# Side-chain swaps in a minibinder against a DUF4279 domain-containing protein

The target is a DUF4279 domain-containing protein from Sphingomonadaceae.

Target sequence: MNDIPECKVSLWIVGDTLNPDELAEWLGCAPAYQARKGDTYYTDEGEEMVASTGRFQLTTGWHTGKPLERLIGELLDRVPDDAALWDRINTSLSGDVFCGLIMGGANEETKLSTDTLQALACRGLSLHLDIYDSADGPIS

Starting minibinder: FPKEPGYLDFDEQQNYLTDALNANPDLTDADGRAIARRLVAPGDRGMFIASFRRVRRAVRAAR

This is the structural model for those sequences.
Amino acid sequence: MNDIPECKVSLWIVGDTLNPDELAEWLGCAPAYQARKGDTYYTDEGEEMVASTGRFQLTTGWHTGKPLERLIGELLDRVPDDAALWDRINTSLSGDVFCGLIMGGANEETKLSTDTLQALACRGLSLHLDIYDSADGPIS
Amino acid sequence: FPKEPGYLDFDEQQNYLTDALNANPDLTDADGRAIARRLVAPGDRGMFIASFRRVRRAVRAAR
Repeated sequence: MNDIPECKVSLWIVGDTLNPDELAEWLGCAPAYQARKGDTYYTDEGEEMVASTGRFQLTTGWHTGKPLERLIGELLDRVPDDAALWDRINTSLSGDVFCGLIMGGANEETKLSTDTLQALACRGLSLHLDIYDSADGPIS
Repeated sequence: FPKEPGYLDFDEQQNYLTDALNANPDLTDADGRAIARRLVAPGDRGMFIASFRRVRRAVRAAR
């Protein structure tokens, strides 16, 4: 099977009114990353940055050899599937499932089942694919 | 995948790009390369420049 060799999947919920503590309570989980719009943060060199919008992240991290669909499923299992909750989130915020994909070669494939597509759709989550060819990878 | 000291990891890069390009969508490719030399580990710079261009395009399209 010619699967994409390295994948990362993250849930991002973003919006100017995002309250990270409230969202963590609603989702029943702690974020890997959070910010309110206007929060200052610093690079490792000490550059001061300001969050242009609120952000809440869950992530799988980078995995080698694990199919994209498996990572999406593992991520979505960490949050509720309650339609009323997601409708409430989606009223003022925007959610997507970010998929970072690093190709190992010129021609690779991956498949998402109808169950996976339904799991995204029932939560109102967009699928966002960020695909890097092998020439752009960390070792190039 | 340990974080290189003194450099941004992938998620930090994406957050940085979002905030920097929303503040100044007119940053040039030369600006992106200068940022990469300062903040991004050498092996990650290819992906960073690709992300810089993608995020800049998205920010400009939203305006």

All structures and binding effects described here are computed rather than measured.

1. The short version for Leu8Glu + Phe10Leu + Tyr16Phe + Leu39Lys: predicted binding is far worse than for the starting binder, which remains the baseline. In the binder's first helix, Phe10 nestles against target Lys8, Trp62, Phe98 and Tyr132, while Tyr16 hydrogen-bonds to target Glu47. The swaps remove the former's ring and the latter's hydroxyl, and put charges in place of two leucines. The variant has no reliable pose, and no single swap can be blamed.

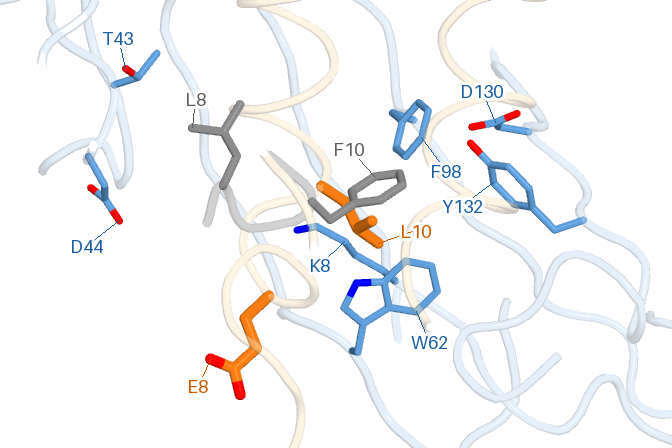
Phe10Leu + Leu8Glu overlaid on the baseline pose, with old side chains gray, new ones orange, and target residues, including Lys8, Trp62 and Phe98, blue. Dashes in these pictures mark polar contacts in a single prediction; the discussion ignores those that don't recur across predictions.

2. Upon Leu39Arg, the complex is predicted to form far less readily. Leu39, in the binder's second helix, rests against target Thr43, whereas the arginine variant cannot be placed with confidence. A long, charged side chain may fit poorly here, though that small contact hardly explains so large a drop.

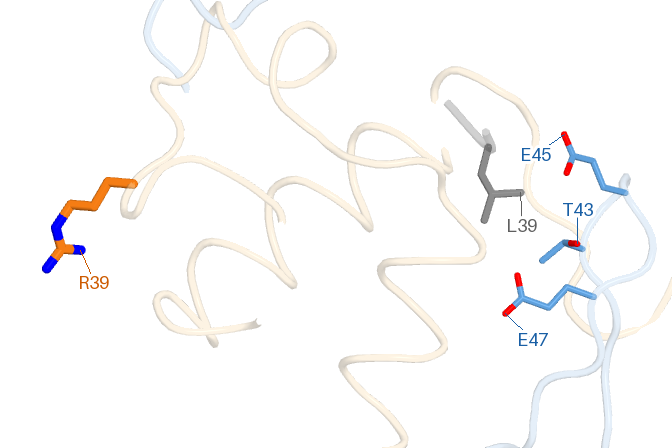
Leu39Arg overlaid on the baseline pose, near target Thr43, Glu45 and Glu47.

3. Asp11Trp + Asn15Leu + Tyr16Arg + Arg54Asp is worth a look, because it severely impairs modelled binding. In the baseline, binder Asp11 and Arg54 form salt bridges with target Lys8 and Asp130 respectively, and binder Asn15 hydrogen-bonds to target Arg55. No dependable pose emerges. Dismantling these polar pairs plausibly contributes, but their separate costs are unknown.

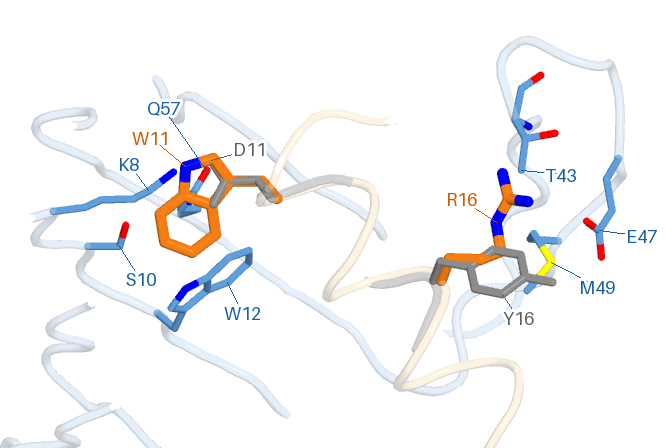
Tyr16Arg + Asp11Trp on the baseline pose, with target Lys8, Glu47 and Gln57.

4. Our model estimates that Asp19Glu + Ala20Phe + Asp44Ile + Arg54Tyr greatly diminishes binding. Asp19, in the binder's first helix, hydrogen-bonds to target Tyr41 and Ser52, including the serine's backbone, and forms a salt bridge with target Arg55. Glutamate keeps the charge but may reach too far for this network. With three other swaps and an uncertain pose, that remains an inference.

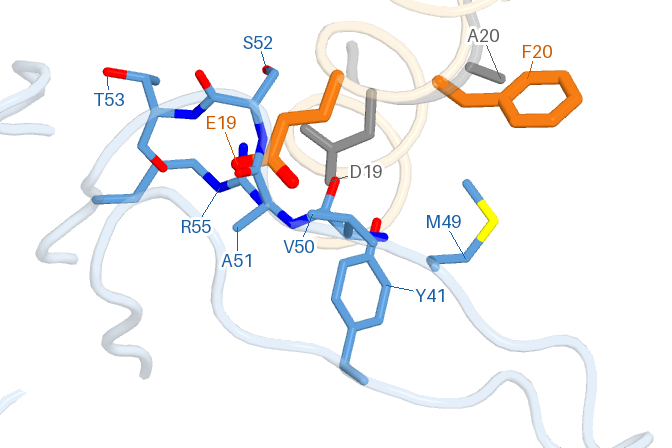
Asp19Glu + Ala20Phe on the baseline pose, with target Tyr41, Met49, Ser52 and Arg55.

5. It would seem that Tyr7Asn + Phe10Met + Asp19Val + Leu39Ser leaves predicted affinity much lower. Valine's side chain cannot make the hydrogen bonds of binder Asp19, and methionine lacks the flat ring of binder Phe10. Either loss could matter, but the variant finds no convincing placement from which to judge.

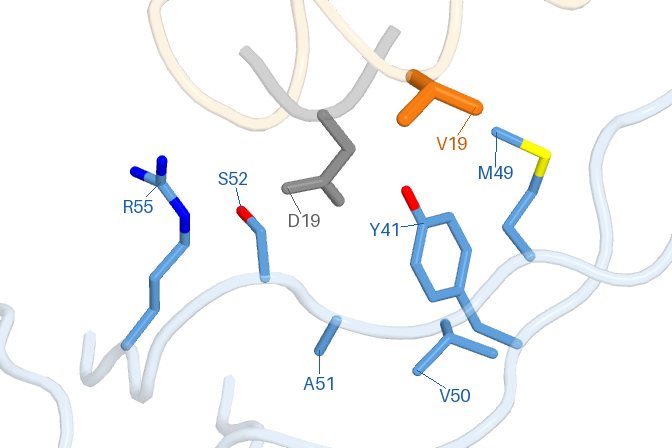
Asp19Val beside target Tyr41, Ser52 and Arg55.

6. The short version for Thr18Ile: likely no change in computed binding. Thr18, in the binder's first helix, only grazes target Ser52 and Arg55, whereas isoleucine leans on target Trp12, a natural partner for a nonpolar side chain. Binder Gln14 also reaches that ring, and binder Asn15 and Asn22 gain hydrogen bonds, while binder Leu39 leaves target Thr43. New contacts need not bring a net gain, and the baseline stays.

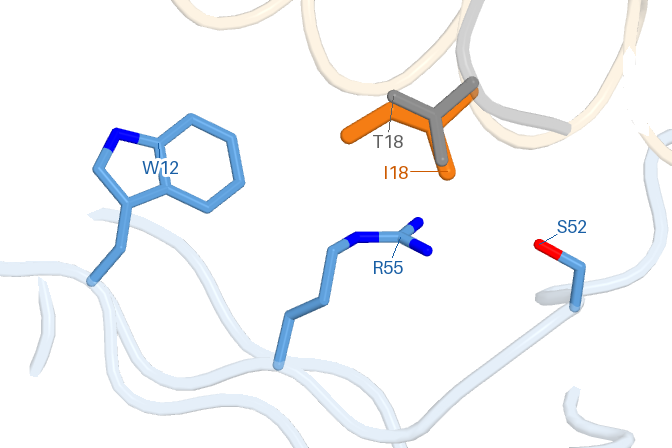
Thr18Ile beside target Trp12, Ser52 and Arg55.

7. Upon Lys3Tyr + Phe10Leu + Asp19Tyr + Arg38His, the complex is expected to form much less readily. Tyrosine puts a bulky neutral ring where binder Asp19 pairs with target Arg55, and histidine is unlikely to preserve the salt bridge from binder Arg38 to target Glu47. Without a trustworthy pose, these are only candidate causes.

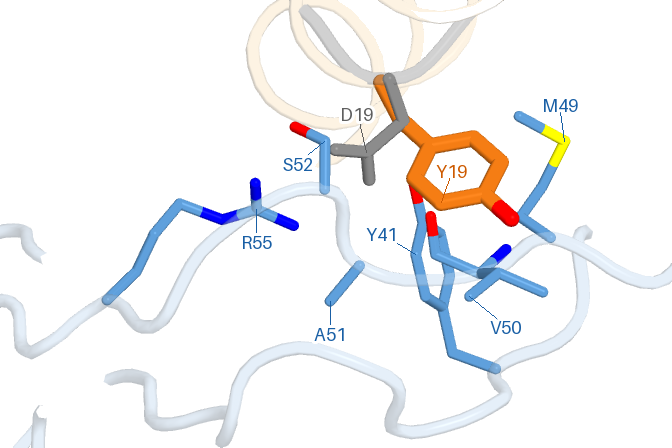
Asp19Tyr laid onto the baseline pose, among target Tyr41, Ser52 and Arg55.

8. Phe1Gln + Thr18Ile + Asp44Asn + Arg63Gln is worth a look, because it improves predicted binding. At the binder's N-terminus, Phe1 only skims target Glu6 and Pro138, while Gln1 settles against target Trp62. Binder Ile18 and Gln14 again meet target Trp12, and binder Asn22 engages target Ser52. Binder position 44 still just brushes target Pro138, and position 63 has no lasting contact. Thr18Ile alone is neutral, so the gain presumably needs at least one of its companions. All four swaps enter the baseline.

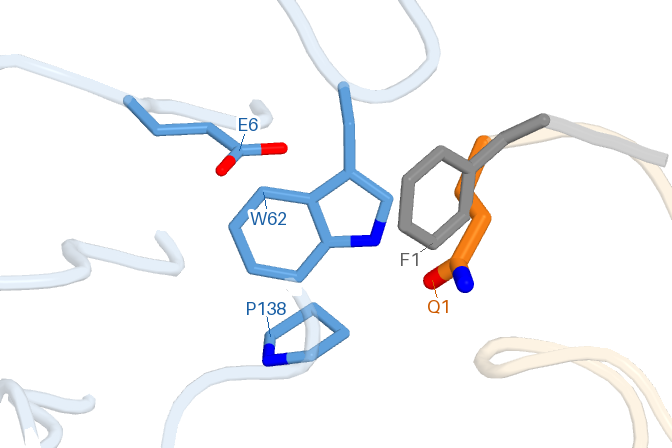
Phe1Gln with target Glu6, Trp62 and Pro138.

9. Our model estimates that Gln1Met + Lys3Arg + Asn15Gln + Ile49Met sharply diminishes binding. Binder position 1 lets go of target Trp62, while binder Arg3 takes up that contact and pairs with target Glu6. Binder Gln15 keeps the asparagine's partners, and binder Met49 stays clear of the interface. The pose shifts: binder Asp9 gains polar contacts, but Phe10 trades target Lys8 for Ile102, and binder Gln14 and Ile18 leave target Trp12. The losses may outweigh the gains.

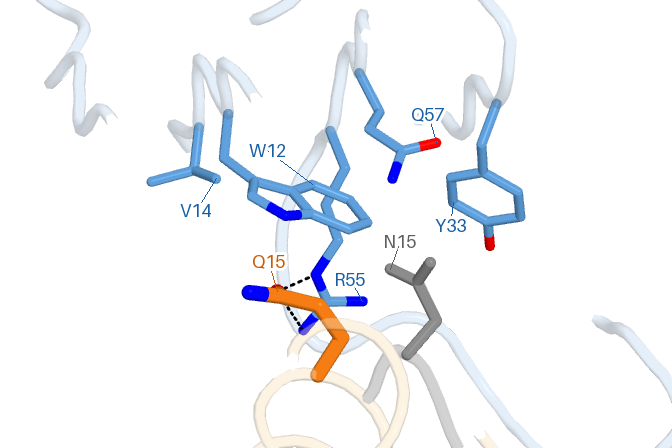
Asn15Gln with target Trp12, Tyr33, Arg55 and Gln57.

10. It would seem that Asp9Phe + Phe10Tyr + Ile18Gln + Asp19Gln leaves modelled affinity far lower. The swaps replace binder Asp9, which hydrogen-bonds to target Tyr33, make the side chain resting on target Trp12 polar, and neutralize the charge facing target Arg55. The pose is unresolved, and the added hydroxyl at binder position 10 cannot be judged separately.

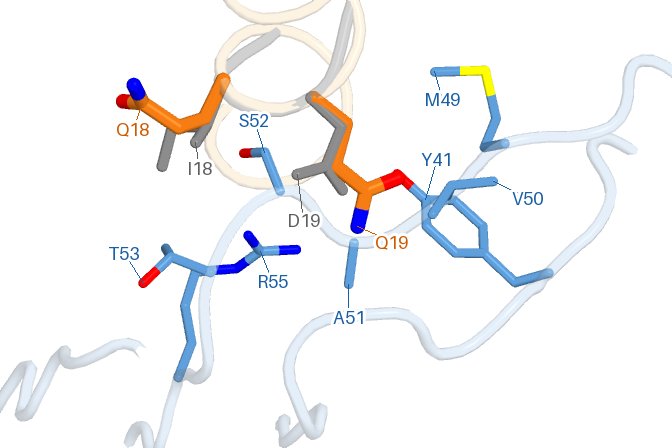
Asp19Gln + Ile18Gln on the baseline pose, near target Tyr41, Ser52 and Arg55.

11. The short version for Asp19Trp: much worse predicted binding. This variant isolates binder position 19, and it has no reliable placement. A large, uncharged indole probably cannot stand in for a compact carboxylate held among target Tyr41, Ser52 and Arg55.

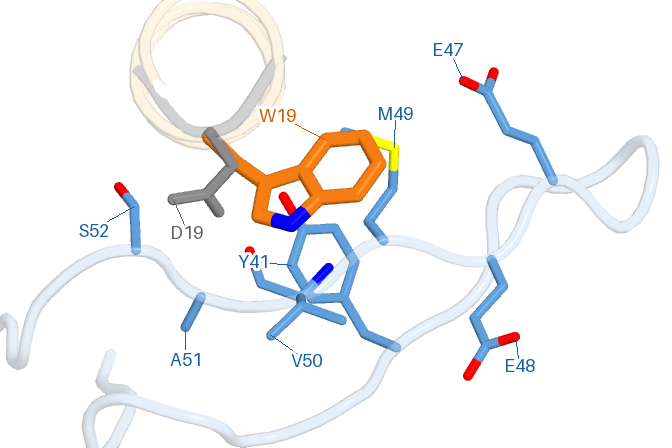
Asp19Trp overlaid on the baseline pose, with target Tyr41, Met49 and Ser52.

12. Upon Asp11Gln + Asp19Glu + Arg38Lys + Ala50Pro, the modelled complex forms far less readily. The first three swaps each alter a binder residue that makes a salt bridge. Proline may also distort the binder's third helix, where Ala50 lies against target Tyr132. No clear pose emerges to distinguish these possibilities.

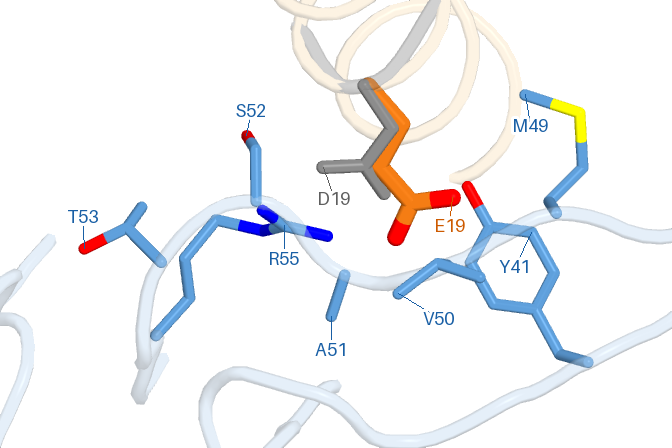
Asp19Glu on the baseline pose, beside target Tyr41, Ser52 and Arg55.

13. Asp19Gln is worth a look, because it badly impairs computed binding. Glutamine can still hydrogen-bond, but it is longer than aspartate and cannot form the salt bridge with target Arg55. The binder's placement becomes uncertain, suggesting that polarity alone is not enough here.

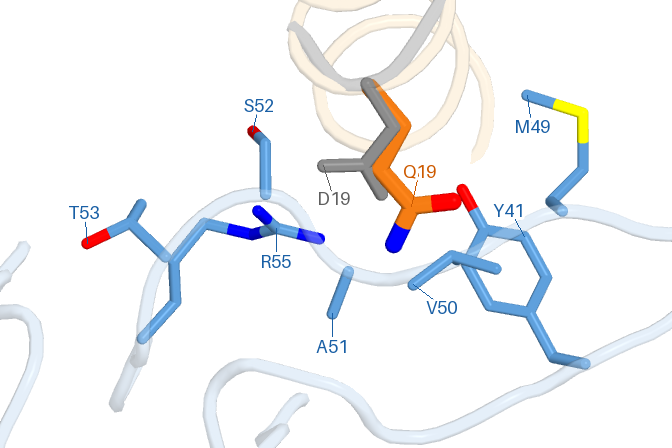
Asp19Gln laid onto the baseline pose, near target Tyr41, Ser52 and Arg55.

14. Our model estimates that Arg54Phe diminishes binding. Arg54, in the binder's third helix, forms a salt bridge with target Asp130, whereas phenylalanine lies against target His128. Binder Leu39 gains contact with target Glu45, but binder Gln14 and Ile18 lose target Trp12, and binder Ala50 loses target Tyr132. The new packing apparently does not repay the lost charge pair and the loosening elsewhere.

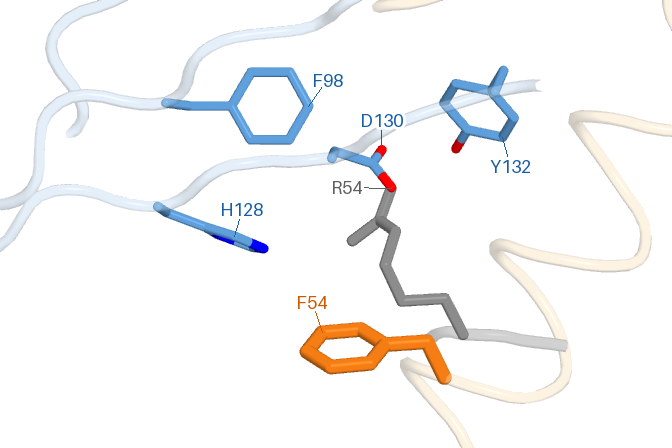
Arg54Phe with target Phe98, His128, Asp130 and Tyr132.

15. It would seem that Ala58Arg leaves predicted affinity higher. Ala58, a turn further along the binder's third helix, has no steady partner, and arginine only brushes target His128. Elsewhere, binder Asp11 gains hydrogen bonds to target Ser10 and Thr59, while binder Asn15 loses its bond to target Arg55. The local contact does not explain the benefit, which may be indirect. Ala58Arg joins the baseline.

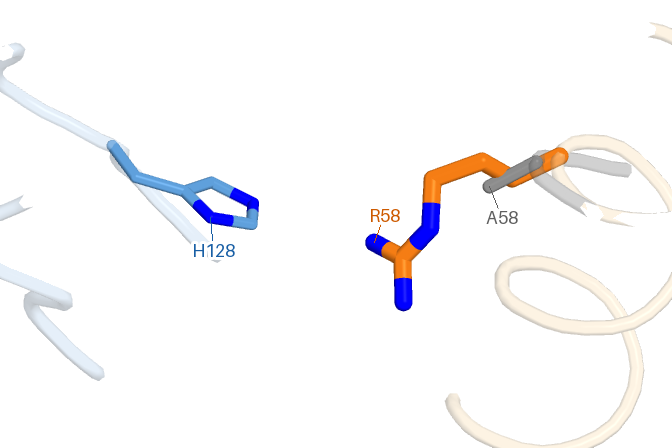
Ala58Arg beside target His128.

16. The short version for Phe10His: binding is expected to stay about the same. Histidine still sits against target Lys8, Trp62 and Phe98, and it hydrogen-bonds to target Lys8, Asp130 and Tyr132. Binder Asp11 and Gln14 also gain contacts. The new bonds may simply offset the cost of burying a smaller, more polar ring. The baseline keeps phenylalanine.

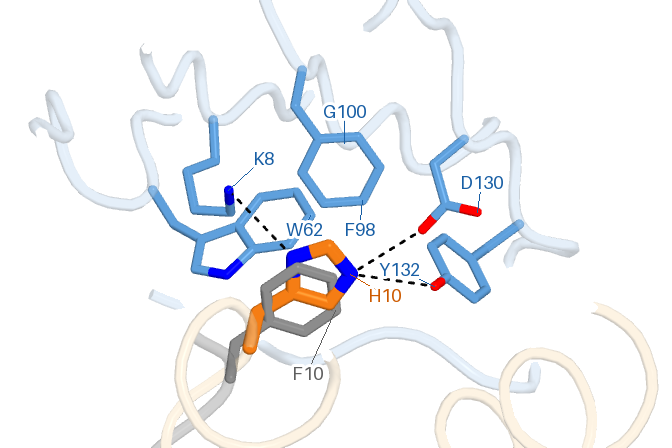
Phe10His among target Lys8, Trp62, Phe98, Asp130 and Tyr132.

17. Upon Asp19Asn, the complex is predicted to form far less readily. Asparagine is nearly the size of aspartate, yet the variant has no dependable pose. Bulk is therefore an unlikely cause. The site formed by target Tyr41, Ser52 and Arg55 probably needs the carboxylate's charge and its two hydrogen-bond-accepting oxygens.

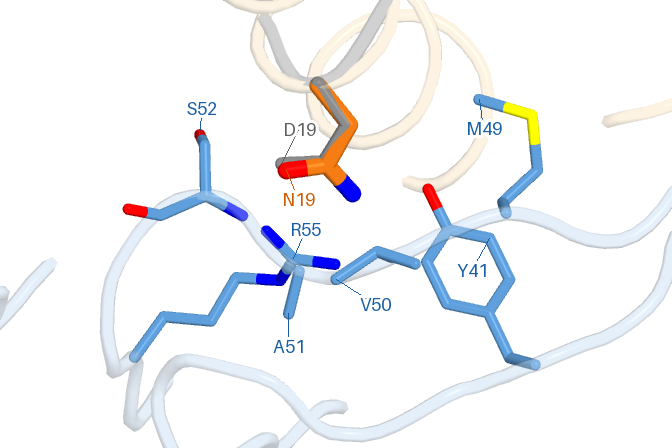
Asp19Asn overlaid on the baseline pose, with target Tyr41, Ser52 and Arg55.

18. Gln14Asn + Ala20Thr + Ala50Met + Arg58Lys is worth a look, because it greatly impairs predicted binding. Shortening binder Gln14 could pull it off target Trp12, and enlarging binder Ala50 could crowd target Tyr132. The other swaps replace residues that scarcely reach the target. The pose is too uncertain to check either idea, and the baseline stands.

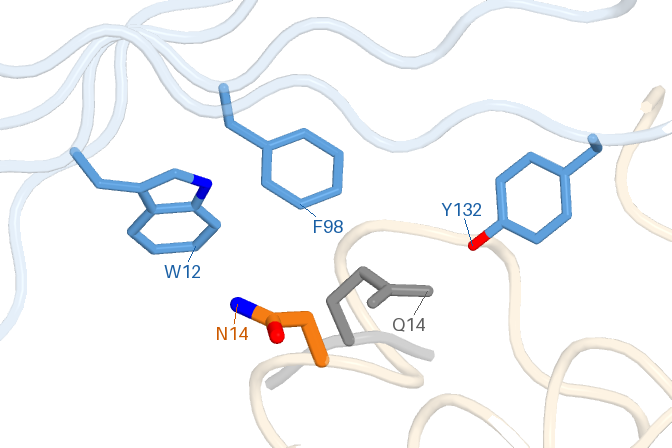
Gln14Asn with target Trp12, Phe98 and Tyr132.

The best design overall is variant 15, which carries Phe1Gln + Thr18Ile + Asp44Asn + Ala58Arg + Arg63Gln. Its interface is modelled with confidence, and it is predicted to bind far better than the starting minibinder.

Final sequence: QPKEPGYLDFDEQQNYLIDALNANPDLTDADGRAIARRLVAPGNRGMFIASFRRVRRRVRAAQ

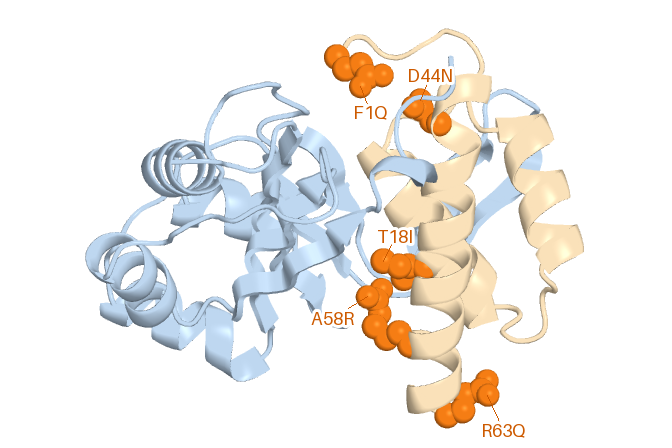
The whole final complex, with the target pale blue, the binder pale orange, and side chains that differ from the start as orange spheres.

The predictions most clearly favor aspartate at binder position 19, facing target Tyr41, Ser52 and Arg55. Tryptophan, glutamine and asparagine each fare far worse alone, while glutamate, valine and tyrosine appear only in losing combinations. Along the same helix, binder position 10 suits a flat ring, phenylalanine or histidine, against target Trp62 and Phe98. Binder Asp11 pairs with target Lys8, binder Tyr16 hydrogen-bonds to target Glu47, and binder Gln14 and Ile18 cover target Trp12, although none of these is shown to be essential on its own.

On the binder's other helices, the predictions favor leucine over arginine at position 39, arginine at 54 opposite target Asp130, and arginine over alanine at 58, on the rim. The final model also pairs binder Arg38 with target Glu45 and Glu47, and gathers binder Met47, Ala50 and Ser51 around target Tyr132. The predictions weigh against removing the charges at binder positions 19 and 54 or replacing several central contacts at once, and they favor keeping that core while adjusting its edges.